# Designing a Minibinder for a DinB-like Protein

The surface that the binder covered, on a DinB-like domain-containing protein from Herpetosiphon, was formed by several helices, a loop near the N-terminus and a second loop farther along the chain. It combined nonpolar side chains with acidic ones. The binder, a 76-residue miniprotein, met it mainly through its first two helices.

Target sequence: MSQFDDQDAITVVNLQARIAAGWQELQTFLQGLSHTQLTNPTDAAGWTIKDHAIHLALWENSLLALLKAESRAASFGLDEAVWQQGYEAVNRILQQRYHDLPLDQVFATLETNHQTLLAYISQLSDSDLMRPHREFQAGSTNDEPIIGWIVGNTFEHYAEHLPWMQAILDS

Starting binder sequence: MRPLTWAGLRWRRQLRRALRSYHEAAVARGDEEAAERYAAAGRALNRNLEIRLAEFGLTFDDLEDFRRNPRPRRRP

Backbone model:
Amino acid sequence: MSQFDDQDAITVVNLQARIAAGWQELQTFLQGLSHTQLTNPTDAAGWTIKDHAIHLALWENSLLALLKAESRAASFGLDEAVWQQGYEAVNRILQQRYHDLPLDQVFATLETNHQTLLAYISQLSDSDLMRPHREFQAGSTNDEPIIGWIVGNTFEHYAEHLPWMQAILDS
Amino acid sequence: MRPLTWAGLRWRRQLRRALRSYHEAAVARGDEEAAERYAAAGRALNRNLEIRLAEFGLTFDDLEDFRRNPRPRRRP
């Protein structure tokens, strides 16, 4: 029997483990920074590390809406017309809207949204992870399994933003 | 669309294999609707993954070379 199959099987248990590992890396990074480091330096687009943190939280809330077959636009408090403009426009508007949220509120939101998402994921079966995206989003014809969105909005999303946040500190 | 790391490609290889297993199980129990759903999911995943692999100069053969190695491969 292959040890590889047990650890890499597509199951809710293994998914939860991978999310937890990515989350721990994110939390270790954020908790190691001073208030000034989190709030003052910016990237070329004007994002602070705090902006990246709330961005991650908002997308986890949007993922929860998707998993519940609810509107992602509504989860952001956005009109469908804005959502239709694409992720870049959505992200720009959200950064502008949340930029002034105090750091303690950002961390509270990040934690709350993550725990709410984890609770929902814990209710899924392994076969739920394989359901096509079109079952969750009105108008979608995408047959790809929904787990791709779970992965893309959790540990892959943290892994994408971590080096971007580090670069803010290194500039 | 976010670029995939080698770890992300390995994850999608696992997903590809899982879909095949679910499809085979559905066929074995005579669940034609589920079997077609998993087959369609596999085709959609493979189309996307083939495009992503090509962006990195890779093929499905390159992806499958790491099936039996649980550790991520590193290159000098």

All structures and binding effects described here were predicted by computation, and none was measured. Each candidate carried one substitution in the binder and was compared with the working design, the best found up to that point.

## The first helix and the C-terminal loop

The first candidate changed arginine 67 to methionine and left predicted binding about the same. Arg67, in the binder's C-terminal loop, had only grazed target Phe4, and methionine made no lasting contact. The starting sequence remained the working design.

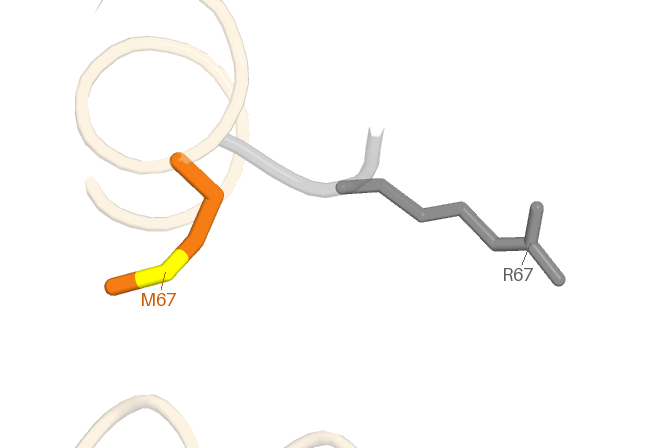
Arginine 67 to methionine, with the old binder laid onto the new pose and no target residue near enough to draw; close-ups show old side chains in gray, new ones in orange and target residues in blue. Dashes in these pictures mark polar contacts in a single prediction; the discussion ignores those that don't recur across predictions.

Changing arginine 12 to isoleucine, in the first helix, was predicted to diminish binding. Arg12 had formed a salt bridge with target Glu156, which an uncharged side chain could not replace. The binder also shifted, and its Tyr22 left target Ser127. Arginine was retained.

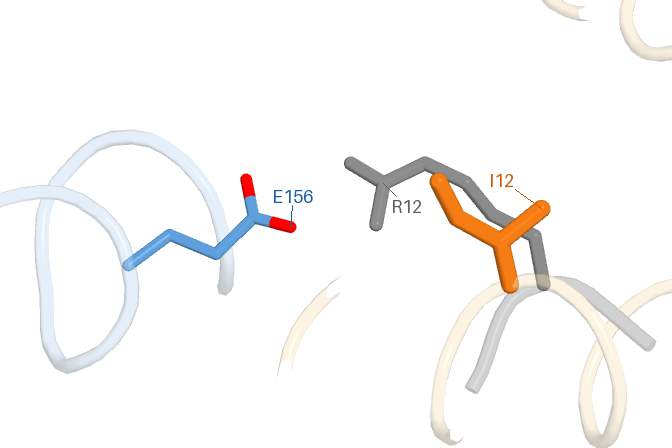
Arginine 12 to isoleucine, with target Glu156.

Leucine 19 to arginine gave a poorer predicted binder and was set aside. From the first helix, Leu19 had rested against target Met130 and Pro145, whereas arginine kept only Met130. Binder Leu45 gained contact with Pro145, but the Arg12 salt bridge and the packing of binder Arg2 against target Glu160 disappeared. A long, charged side chain probably suited this nonpolar spot poorly.

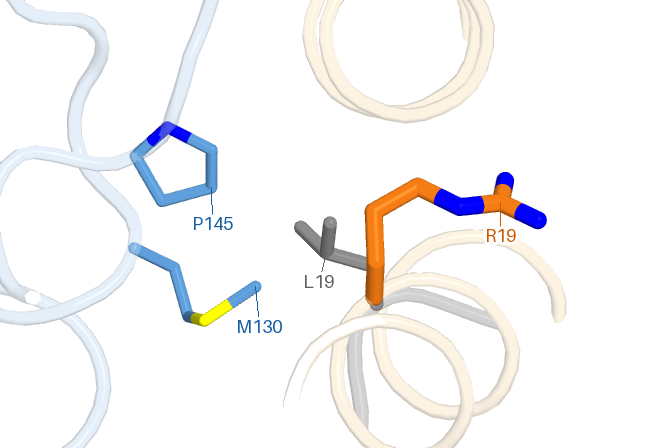
Leucine 19 to arginine, with target Met130 and Pro145.

With arginine 67 changed to lysine, predicted binding was essentially unchanged. Lysine kept the positive charge but found no steady partner, while binder Trp11 gained contact with target Gly148. Position 67 appeared to contribute little, and it stayed arginine.

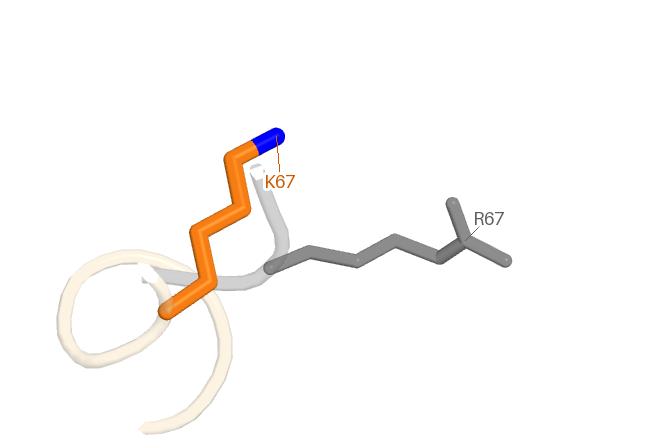
Arginine 67 to lysine, with no target residue near enough to draw.

Substituting leucine 15 to arginine was predicted to impair binding severely. Leu15, in the first helix, had nestled among target Met130, Pro145 and Ile147. The candidate could not be placed reliably on the target, so its contacts were unknown, but burying a charge among those nonpolar groups would probably have been costly. Leucine stayed.

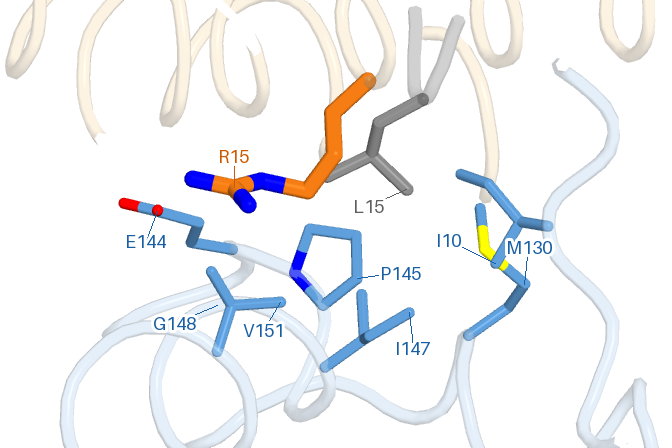
Leucine 15 to arginine, with target residues including Met130, Pro145 and Ile147.

Arginine 12 to histidine made a poorer predicted binder and was also dropped. Histidine, shorter than arginine and mostly neutral, held no steady contact with the target. Together with the isoleucine result, this suggested that the salt bridge to target Glu156 mattered.

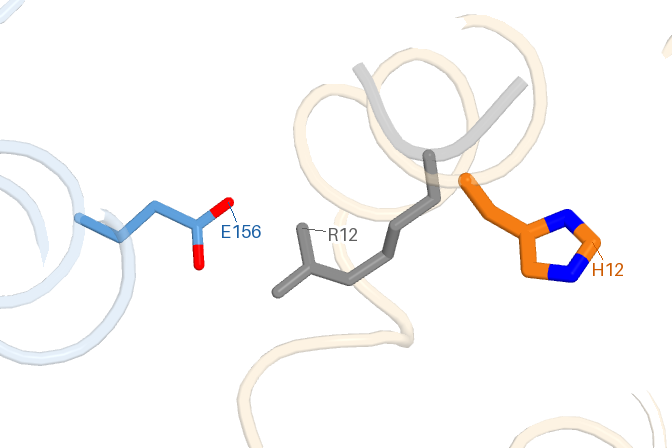
Arginine 12 to histidine, with target Glu156.

Tryptophan 11 to phenylalanine was predicted to boost binding, and this candidate became the working design. In the first helix, Trp11 had touched target Ile10, Arg18, Ile147 and Val151. Phenylalanine gave up Arg18 but kept the nonpolar partners. The binder settled into a new position, where its Gln14 hydrogen-bonded to the backbone of target Gln7 and Ala9, and its Tyr22 left target Ser127 and bonded to the backbone of target Ile10. The smaller ring may have allowed this closer fit against the target's N-terminal loop.

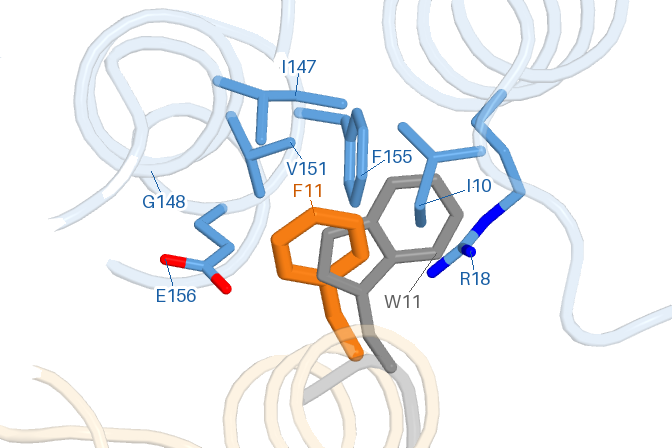
Tryptophan 11 to phenylalanine, with target residues including Ile10, Arg18, Ile147 and Val151.

## The third helix and the face against the target's N-terminal loop

Aspartate 65 to asparagine yielded a better predicted binder and joined Phe11 in the working design. Neither side chain at this third-helix position touched the target steadily, although binder Ala7 gained contact with target Phe155. Removing a negative charge might have helped against an acidic target, but the contacts did not establish a cause.

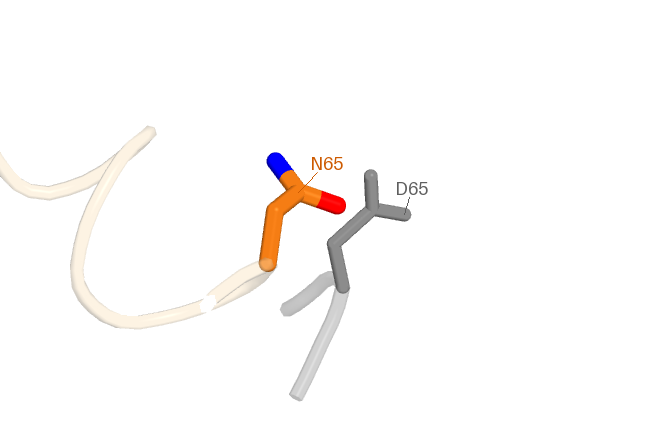
Aspartate 65 to asparagine, with no target residue near enough to draw.

Changing tyrosine 22 to arginine was predicted to diminish binding sharply and was not kept. This first-helix tyrosine had leaned on target Met130 while hydrogen-bonding to the backbone of target Ile10. Arginine preserved only the Met130 contact. Binder Phe11 picked up Ile10, but binder Thr5, Ala7 and Gln14 lost their links to target Glu160, Phe155 and Ala9, respectively. A rigid ring tipped with a hydroxyl seemed better able to span the two partners.

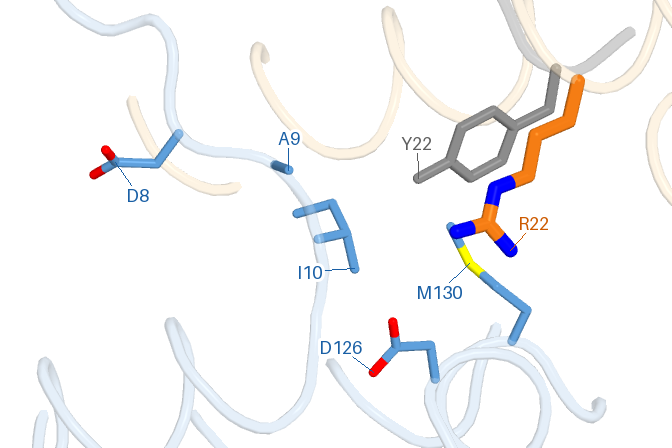
Tyrosine 22 to arginine, with target residues including Ile10 and Met130.

The candidate with glutamine 14 changed to leucine was a poorer predicted binder. Gln14 had lain against target Ile10 and hydrogen-bonded to the backbone of target Ala9. Leucine, with no polar group to make that bond, touched target Asp8 instead. The binder moved, and its Arg2, Pro3 and Ala7 lost contacts. Glutamine was retained, its amide apparently a better match for the loop's backbone.

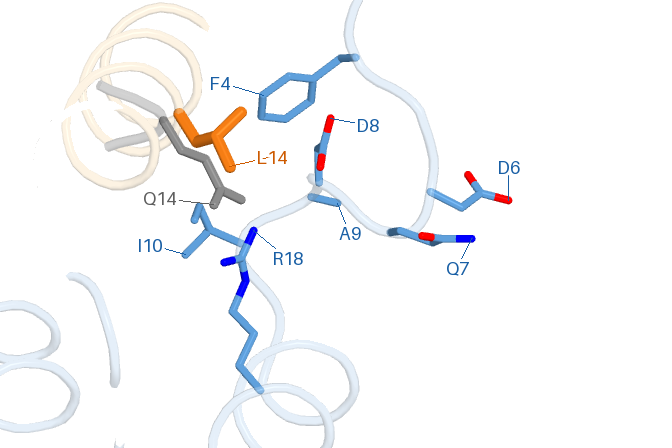
Glutamine 14 to leucine, with target residues including Asp8, Ala9 and Ile10.

Leucine 15 to tyrosine was predicted to impair binding greatly and was discarded. Tyrosine kept target Ile10 and Ile147 but lost Met130 and Pro145. As the binder shifted, its Phe11 traded target Ile147 for Ile10, Arg18 and Phe155, and its Thr5 and Ala7 lost contacts. Both tyrosine and arginine were larger and more polar than leucine, suggesting that the site favored a compact hydrocarbon side chain.

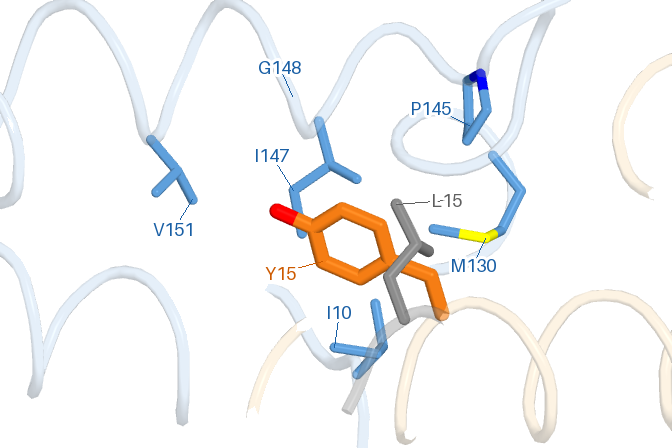
Leucine 15 to tyrosine, with target residues including Ile10, Met130, Pro145 and Ile147.

## The binder's N-terminus and its first two helices

Methionine 1 to leucine, at the tip of the binder's opening loop, was predicted to diminish binding, so methionine stayed. Neither residue had a steady target partner. The binder nevertheless moved, separating its Pro3 and Thr5 from target Glu160 and its Ala7 from target Phe155. The contacts did not reveal why.

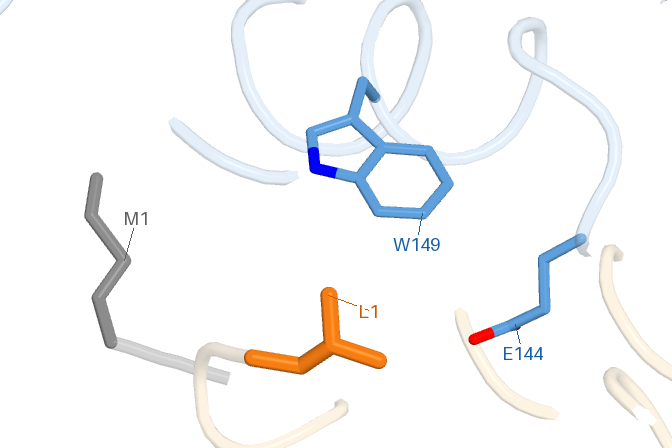
Methionine 1 to leucine, with the old binder laid onto the new pose and target Glu144 and Trp149 drawn.

Phenylalanine 11 to leucine produced a much poorer predicted binder and was rejected. In the working design, the ring now lay against target Ile147, Gly148 and Val151, of which leucine reached only Val151. The binder shifted and lost contacts at Thr5, Ala7 and Gln14. Given the earlier tryptophan result, the site seemed to prefer an intermediate size, which phenylalanine supplied.

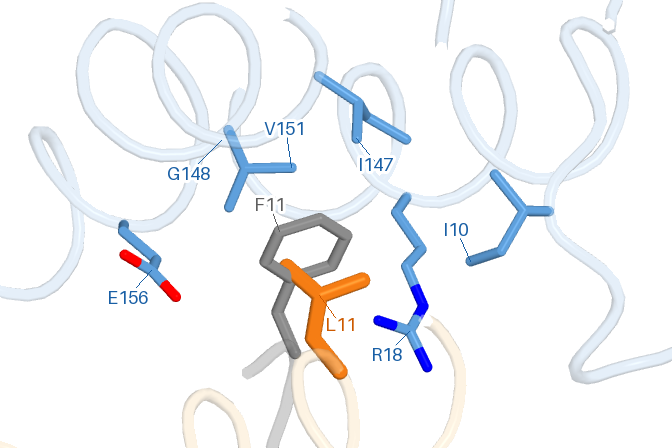
Phenylalanine 11 to leucine, with target residues including Ile147, Gly148 and Val151.

Leucine 45 to glycine, in the second helix, made little difference to predicted binding and was not adopted. Leu45 had rested against target Glu144, which glycine scarcely reached. Binder Ala44 also lost Glu144, and binder Arg10 came near the similarly charged target Arg18. This packing against an acidic side chain appeared dispensable.

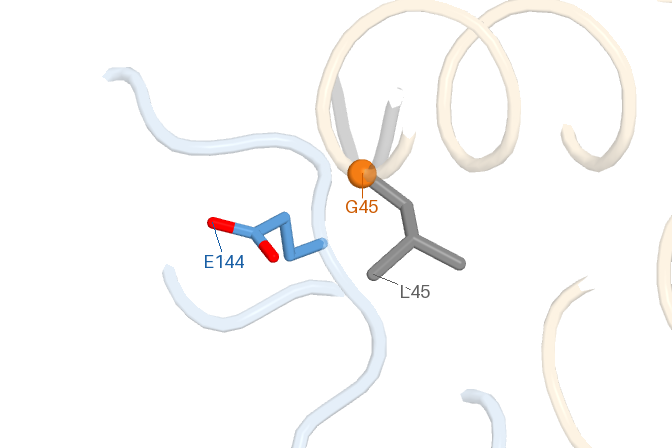
Leucine 45 to glycine, with target Glu144.

Arginine 17 to lysine, in the first helix, was predicted to impair binding and was not carried forward. Arg17 had only brushed target Asp8, and lysine made no steady contact. Binder Tyr22 gained packing against target Ile10, while binder Ala7 lost target Phe155 and binder Gln14 lost its bond to target Ala9. Those indirect losses may have mattered more than the faint contact with Asp8.

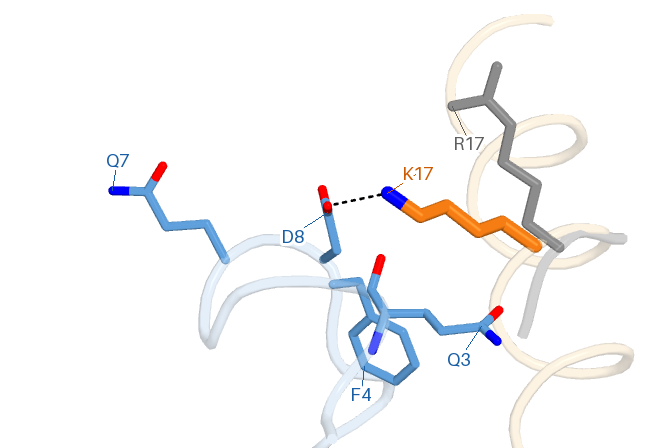
Arginine 17 to lysine, with target residues including Gln7 and Asp8.

## The interface as a whole

The best design carried two substitutions, tryptophan 11 to phenylalanine and aspartate 65 to asparagine. It was a far better predicted binder than the starting sequence, and its interface was modelled with confidence.

Final binder sequence: MRPLTWAGLRFRRQLRRALRSYHEAAVARGDEEAAERYAAAGRALNRNLEIRLAEFGLTFDDLENFRRNPRPRRRP

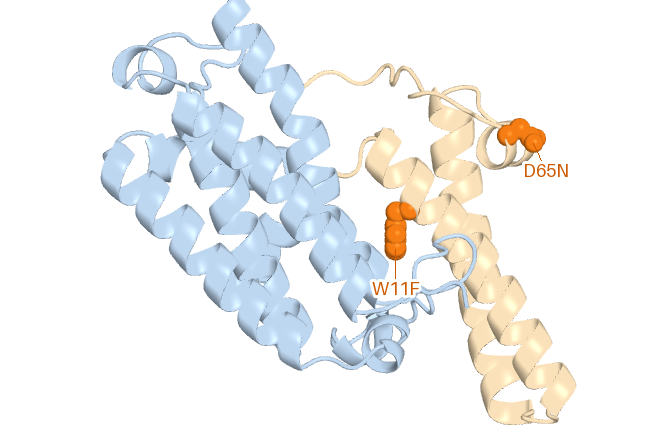
The final complex, with the target in pale blue, the binder in pale orange and the side chains that differ from the start as orange spheres.

The predictions favored a closely fitted nonpolar core on the binder's first helix. Phenylalanine suited position 11, against target Ile147, Gly148 and Val151, while leucine suited positions 15 and 19, beside target Met130 and Pro145. Around this core they favored specific polar partners: binder Arg12 for target Glu156, and binder Gln14 and Tyr22 for the backbone of target Ala9 and Ile10. Met1, Arg17 and Asn65 were also preferred, for less evident reasons, whereas positions 45 and 67 tolerated the substitutions tried.

The changes to avoid, according to the predictions, were arginine at binder positions 15, 19 or 22, a bulky ring at 15, a larger or smaller side chain at 11, and loss of the charge at 12 or the hydrogen-bonding amide at 14.